# Mutating an antibody Fv against an excisionase

Target, an excisionase from Comamonadaceae: MKHTETSETRADANVPALGPEWIRAEKYFELTGTPVETVRHYKKQGWWLPGKHIATVANRLHVNIKEADAWISKQAKNSQRA

Starting antibody Fv: VH: EVQLQQSGAELVKPGASVKLSCTASGFTVSDYFMHWVKQRPEQGLEWIGRIFLEYGLIKYDPKFQGKATITADTSSNTAYLQLSSLTSEDTAVYYCARLFASNYWGQGTTLTVSS VL: DIVLTQSQKFMSTSVGDRVSVTCKASQNIMSYFAWYQQKPGQSPKALIYSASKRHSGVPDRFTGSGSGTDFTLTISNVQSEDLAEYFCQQHGFMSYTFGGGTKLEIK

Structure prediction before any mutation:
């Protein structure tokens, strides 16, 4: 379904309507304990990509809960290989 | 006020299946990750899995793949844990919980698997 | 698998003391880390989330610190009701795991 998404740095402006897996960063904090500033840090570091893990719509930060969960799981695997 | 009320203690024979329940009040079960955790005295706490019914997200610890089935029902506001092919290793207290920032735990359900 | 190690299984202290419970992760888990308290006969209760943030209603004498692999729960001015087992938990990678627990006894 989503494998056609781009990885462009301007993707924040390219997500005008979000599907049901996208939740406000504030809700993501409520669900996971991950502070909103941590989400912004991941965006700034390029670890969470616009259009994939995060999106900004009407100046409101959103998180794709499936992609965020998958990323976190992958980090444990990658750390073990280091 | 938020509460998680779990079903009562179960005494079952090896090889059977059991379905434990966790009824929420003060919130809608489909709006949160509902977690299940196993506790045994010598093995401590083990995460079984979680469900976020609103988005259809279900994840299990690999050790519980094929053993556990987690479901939820919005109409009864209840999460369920089904355990199959029971053995003595399944004897434990089972908790349902909202974890992390939302921190609520049920009272636990004691499951005893005995011949 | 991420292993959480609580090297002290038992600790003894006195009312008014300061005690630190430690937890070491087998790999970097950033701040995806929590502390739980379980009093005898009760279900676990979360104390700290995101490594250092107190849950609502948790007294400020409970402090979480650390990131990466080394995490500490500090209880200052220990009270008799702090008699409990304390568990660490990671929630950042694959299945969530818990430490083996540290039983705190109050003399």
């Amino acid at each position: 379904m989503k494998h056609t998404e781009t990885s462009e740095t301007r993707a924040d402006a390219n997500v005008p309507a979000l599907g049901p897996e996208w939740i406000r960063a504030e809700k993501y904090f409520e669900l996971t304990g991950t502070p909103v500033e941590t989400v912004r840090h991941y965006k700034k570091q390029g670890w969470w990509l616009p259009g994939k893990h995060i999106a900004t719509v009407a100046n409101r930060l959103h998180v794709n809960i499936k992609e965020a969960d998958a990323w976190i799981s992958k980090q444990a695997k990658n750390s073990q290989r280091a | 006020e938020v509460q998680l009320q779990q079903s009562g203690a179960e005494l079952v024979k090896p090889g059977a299946s059991v379905k434990l329940s966790c009824t929420a009040s003060g919130f809608t079960v489909s709006d949160y990750f509902m977690h299940w955790v196993k506790q045994r005295p010598e093995q401590g706490l083990e995460w079984i899995g979680r469900i976020f019914l609103e988005y259809g997200l279900i994840k299990y610890d690999p050790k519980f793949q094929g053993k556990a089935t987690i479901t939820a029902d919005t109409s009864s506001n209840t999460a369920y844990l089904q355990l199959s092919s029971l053995t003595s290793e399944d004897t434990a207290v089972y908790y349902c919980a909202r974890l992390f920032a939302s921190n609520y735990w049920g009272q636990g359900t004691t499951l005893t698997v005995s011949s | 698998d991420i292993v959480l190690t609580q090297s002290q299984k038992f600790m003894s202290t006195s009312v008014g003391d300061r005690v630190s419970v430690t937890c070491k992760a087998s790999q970097n888990i950033m701040s995806y880390f929590a502390w739980y308290q379980q009093k005898p006969g009760q279900s676990p209760k979360a104390l700290i989330y995101s490594a250092s943030k107190r849950h609502s209603g948790v007294p400020d004498r409970f402090t979480g610190s650390g990131s990466g692999t080394d995490f500490t729960l500090t209880i200052s001015n220990v009270q008799s009701e702090d008699l409990a087992e304390y568990f660490c938990q990671q929630h950042g990678f694959m299945s969530y795991t818990f430490g083996g627990g540290t039983k705190l006894e109050i003399k």

The site was largely helical. The heavy chain covered target L31, T32 and I65 and formed salt bridges to target D69, while the light chain reached target G33, Y42 and I72. Numbering is sequential along each chain. Nothing was measured in the lab: all structures and outcomes were computed by structure prediction.

## 1. Heavy-chain Y32F + heavy-chain Y55K + light-chain Y96L

Heavy-chain Y32 hydrogen-bonded to target E30, and heavy-chain Y55 to the backbone of target P20. Light-chain Y96 had no stable contact. The mutant was predicted to bind as tightly as the running best, which remained the starting design. Both hydrogen bonds disappeared, although F32 still touched target L31 and K55 touched target P20 and I23. Either the bonds mattered little or the mutations offset one another.

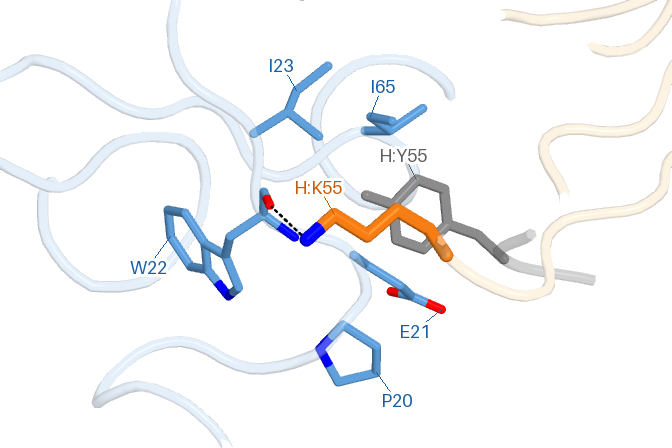
Heavy-chain Y55K near target P20, E21 and I23, with the old side chain gray, the new one orange and target residues blue. Here and below, any dashes link polar atoms that lie close in one sampled model; a bond that most other predictions lack is treated as absent in the text.

## 2. Heavy-chain F33H

This CDR-H1 phenylalanine packed against target I65. The mutant showed a large loss in predicted affinity, and no reliable complex emerged. A polar imidazole was probably a poor substitute for a phenyl ring on this hydrophobic patch.

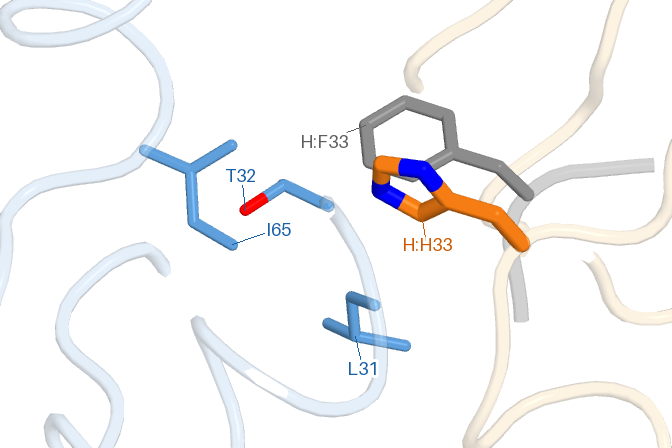
Heavy-chain F33H with target L31, T32 and I65.

## 3. Heavy-chain Y55F

Besides its hydrogen bond, Y55 in CDR-H2 lay against target P20, E21 and I23. The mutant was expected to bind more avidly and became the running best. F55 contacted target E21, W22, I23 and I65, and light-chain Q27 gained a hydrogen bond to target Q80. Shedding the hydroxyl may have let the ring settle toward nonpolar neighbors.

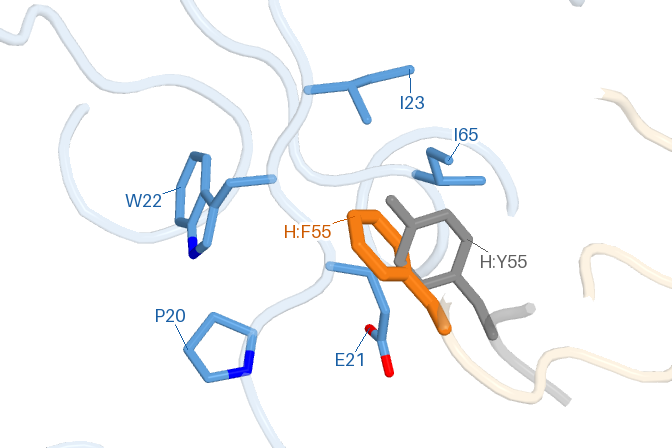
Heavy-chain Y55F with target P20, E21, W22, I23 and I65.

## 4. Light-chain N28L

N28 in CDR-L1 rested against target S79. The modelled complex was less tight than the running best. L28 found no lasting partner, and heavy-chain S102 lost a backbone hydrogen bond to target E30. A polar residue may suit this serine contact better.

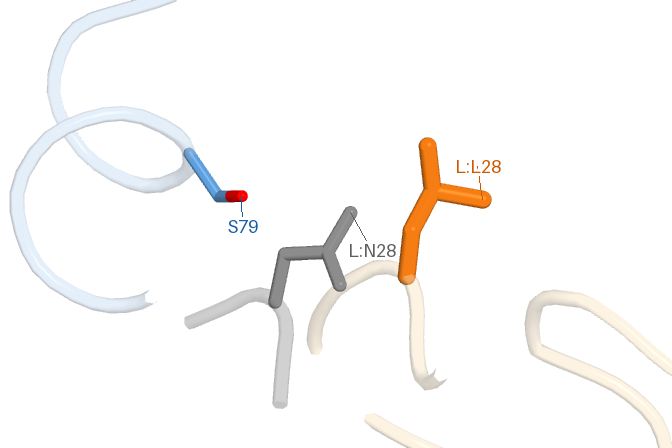
Light-chain N28L beside target S79.

## 5. Light-chain M94Y

M94 in CDR-L3 only grazed target S73 and K77. Predicted affinity fell with the mutation. Y94 packed against target S73 and A76, so closer contact did not help. The rigid ring may have been awkward against this helix.

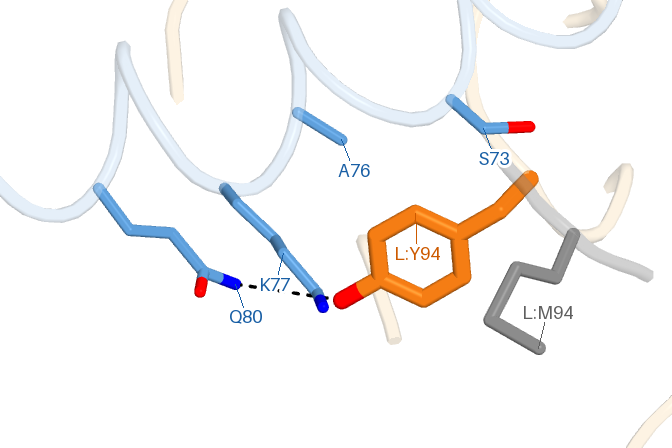
Light-chain M94Y with target S73, A76, K77 and Q80.

## 6. Heavy-chain F33H + heavy-chain L57F + light-chain Y49R

Heavy-chain F33 and L57 both touched target I65, while light-chain Y49, in the framework, covered target F29 and G33. The mutant was expected to bind far less avidly, and its placement was uncertain. F33H had done the same alone, so the other mutations could not be judged.

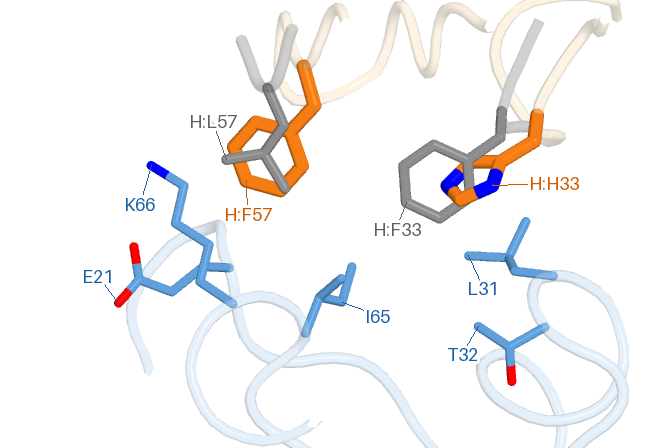
Heavy-chain L57F + F33H near target L31, I65 and K66.

## 7. Light-chain Y32L

Y32 in CDR-L1 hydrogen-bonded to target Y42 and touched target I72. The complex was predicted to be tighter, making this mutant the running best. The antibody shifted, and L32 lay against target T34 and T38. Heavy-chain F33 gained target T32 and light-chain M30 gained target Y42, while heavy-chain F55 left target I23. The smaller side chain probably allowed a better overall seating.

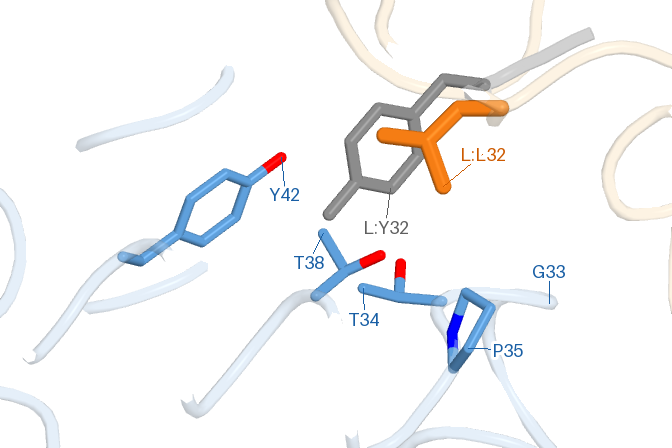
Light-chain Y32L near target T34, T38 and Y42, with the old binder laid onto the new pose.

## 8. Light-chain L32F

The newly adopted L32 sat against target T34 and T38. The mutant showed a large drop in computed affinity. The pose moved again: F32 touched target I72, as tyrosine had, and heavy-chain L57 lost target K66 and D69. Both aromatics thus trailed leucine, suggesting that ring bulk was the obstacle.

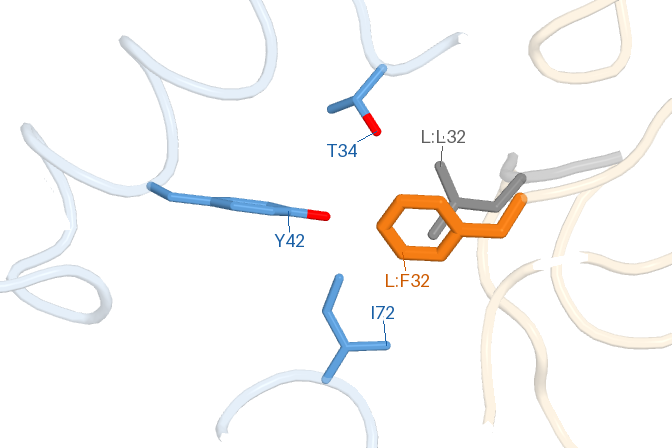
Light-chain L32F with target T34, Y42 and I72, the old binder overlaid on the new pose.

## 9. Heavy-chain F55H + light-chain G92S + light-chain Y96K

Heavy-chain F55 now contacted target P20, E21, I65 and K66, while light-chain G92 and Y96 brushed target I72. The mutant was expected to bind much less avidly. H55 kept only target E21 and I65, and heavy-chain K59 lost its salt bridge to target D69. These losses may have contributed, but no mutation was isolated.

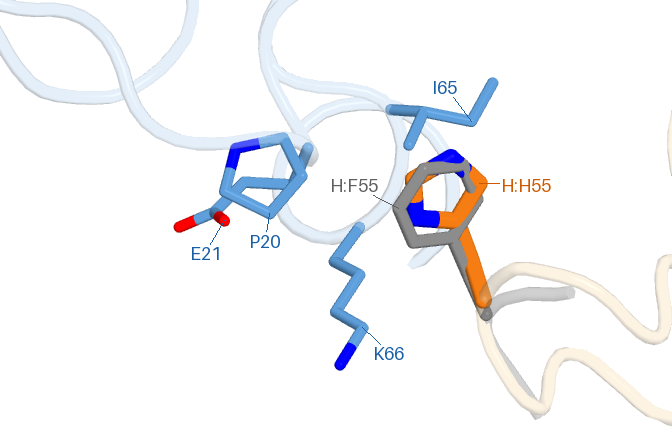
Heavy-chain F55H with target P20, E21, I65 and K66.

## 10. Heavy-chain A101P

A101 in CDR-H3 packed against target F29. The modelled complex was far less tight than the running best. P101 touched target E30 instead, and hydrogen bonds from heavy-chain Y32 to target E30 and light-chain S50 to the target G33 backbone were lost. Proline's constrained backbone may have distorted the loop.

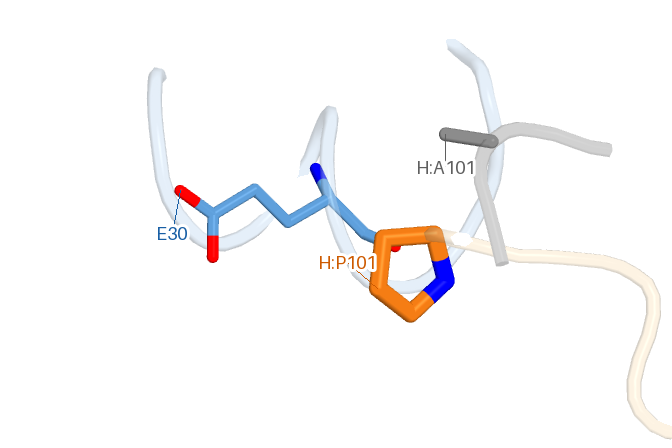
Heavy-chain A101P beside target E30, with the old binder laid onto the new pose.

## 11. Light-chain M30L

M30 in CDR-L1 leaned on target Y42. Predicted affinity was essentially unchanged, so methionine stayed. L30 kept the contact, suggesting that either hydrophobic side chain could cover the ring.

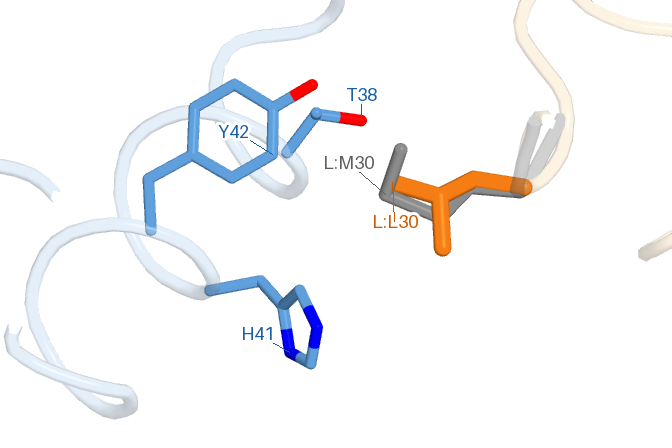
Light-chain M30L with target T38, H41 and Y42.

## 12. Light-chain H91N + G92K + M94L

In CDR-L3, H91 touched target G33, G92 grazed target I72, and M94 packed against target I72 and S73. The mutant was expected to bind more avidly and became the running best. N91 hydrogen-bonded to the target T32 backbone, K92 only brushed target Y42 and I72, and L94 kept methionine's contacts. Light-chain L32 lost target T34 and T38, and light-chain S50 lost its hydrogen bond. The new amide bond was a plausible contributor, but credit belonged to the combination.

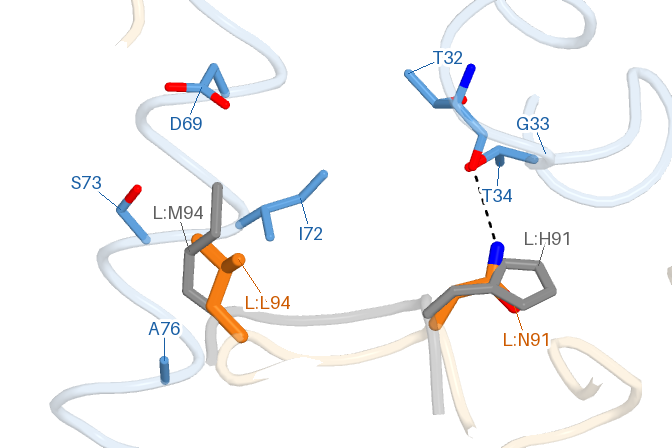
Light-chain H91N + M94L near target T32, G33, I72 and S73.

## 13. Light-chain S31N

S31 in CDR-L1 had no consistent target contact. The mutant was predicted to bind about as tightly as the running best and was not kept. N31 just reached target P35 and T38, probably too lightly to matter.

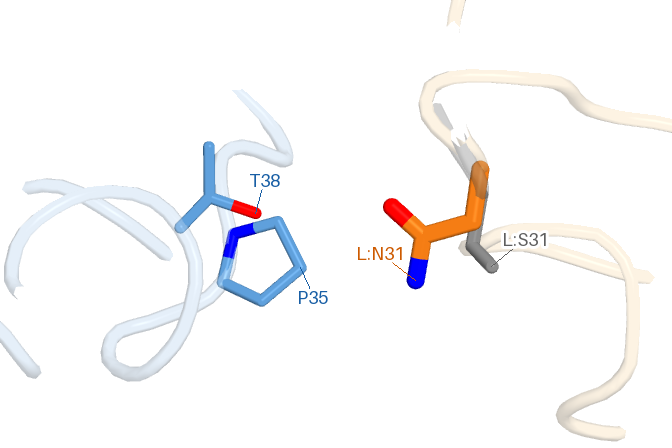
Light-chain S31N with target P35 and T38.

## 14. Heavy-chain R50K + light-chain S50L + light-chain L94A

Heavy-chain R50 formed a salt bridge with target D69. Light-chain S50 skimmed target F29, G33 and P35, and light-chain L94 contacted target I72 and S73. Computed affinity hardly changed, and the running best stood. K50 preserved the bridge, L50 packed against target F29 and P35, and A94 made only faint contact. Packing gained and lost may have balanced.

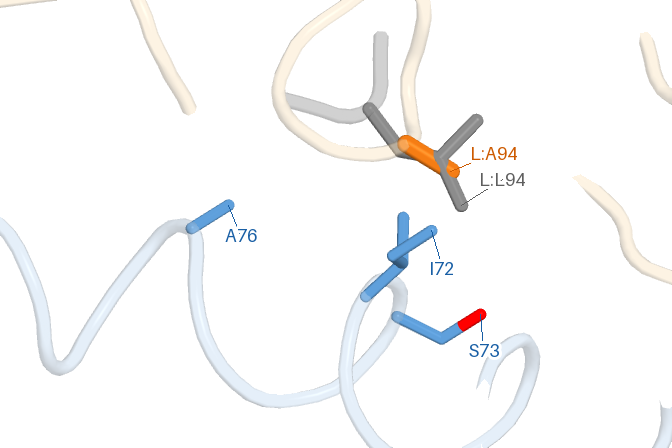
Light-chain L94A with target I72, S73 and A76.

## 15. Heavy-chain F55Y + heavy-chain L57N + light-chain K92L

Heavy-chain F55 and L57 shared target I65 and K66, while light-chain K92 grazed target Y42 and I72. The mutant was expected to bind far less avidly. Y55 lost target K66, N57 traded its packing for a hydrogen bond to target D69, and L92 remained peripheral. Added polarity around target I65 was a likely cost, consistent with mutant 3, though these effects were not separated.

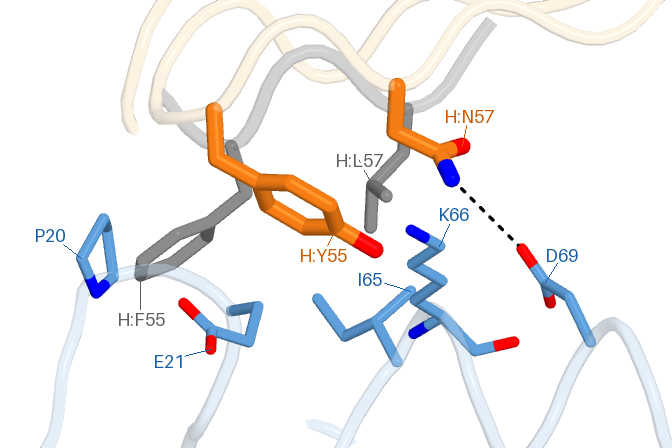
Heavy-chain F55Y + L57N near target I65, K66 and D69, the old binder overlaid on the new pose.

## 16. Light-chain M30L

M30 still touched target Y42, now alongside the altered CDR-L3. The modelled complex was about as tight as the running best, and the mutation was left out. Leucine again preserved the contact.

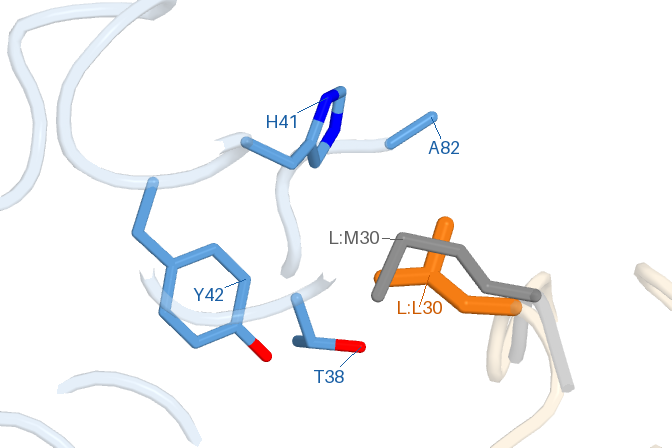
Light-chain M30L near target T38, H41 and Y42.

## 17. Heavy-chain D31K

D31 in CDR-H1 made slight contact with target L31. Predicted affinity stayed about level, so aspartate remained. K31 was equally marginal, although heavy-chain Y32 gained a hydrogen bond to target K27. Charge apparently mattered little at this edge.

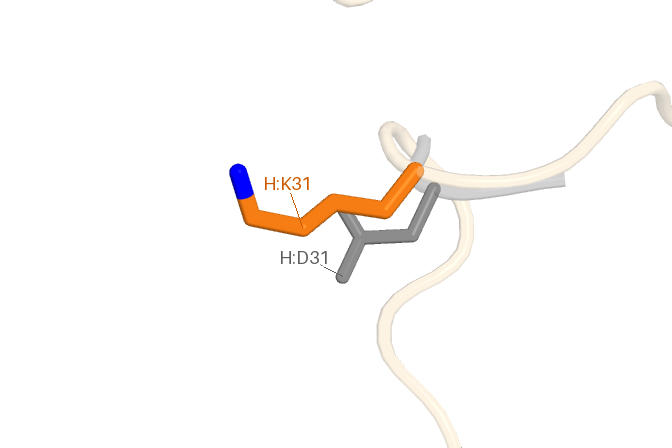
Heavy-chain D31K, with no target residue close enough to be drawn.

## The best design and its lessons

Mutant 12 was best overall, carrying heavy-chain Y55F and light-chain Y32L + H91N + G92K + M94L. It was predicted to bind far better than the start, with a confidently modelled interface.

Final sequence: VH: EVQLQQSGAELVKPGASVKLSCTASGFTVSDYFMHWVKQRPEQGLEWIGRIFLEFGLIKYDPKFQGKATITADTSSNTAYLQLSSLTSEDTAVYYCARLFASNYWGQGTTLTVSS VL: DIVLTQSQKFMSTSVGDRVSVTCKASQNIMSLFAWYQQKPGQSPKALIYSASKRHSGVPDRFTGSGSGTDFTLTISNVQSEDLAEYFCQQNKFLSYTFGGGTKLEIK

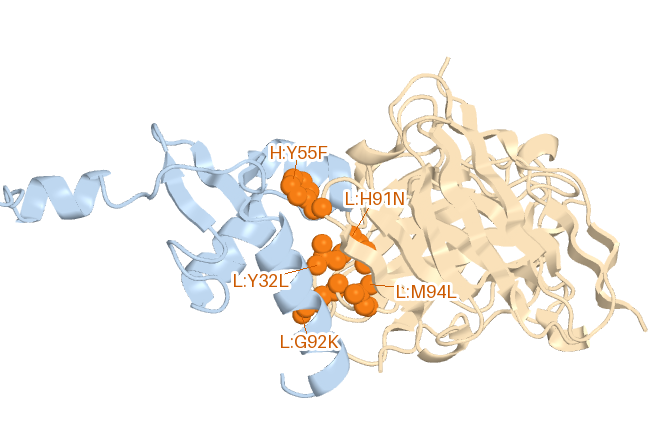
The whole final complex, with the target pale blue, the binder pale orange and side chains differing from the start as orange spheres.

The predictions favored hydrophobic cover over target L31, T32 and I65, supplied by heavy-chain F33, F52, F55, L57 and F100. Target D69 paired with positive side chains at heavy-chain 50 and 59. On the light chain, the predictions favored leucine over aromatics at 32, and methionine or leucine at 30 against target Y42. The best CDR-L3 combined an amide at 91, bonded to the target T32 backbone, with an aliphatic residue at 94 against target I72 and S73.

The predictions argued against histidine at heavy-chain 33, proline at heavy-chain 101, leucine at light-chain 28 and tyrosine at light-chain 94. Overall, they favored nonpolar side chains sized to fit, even at the price of a hydrogen bond.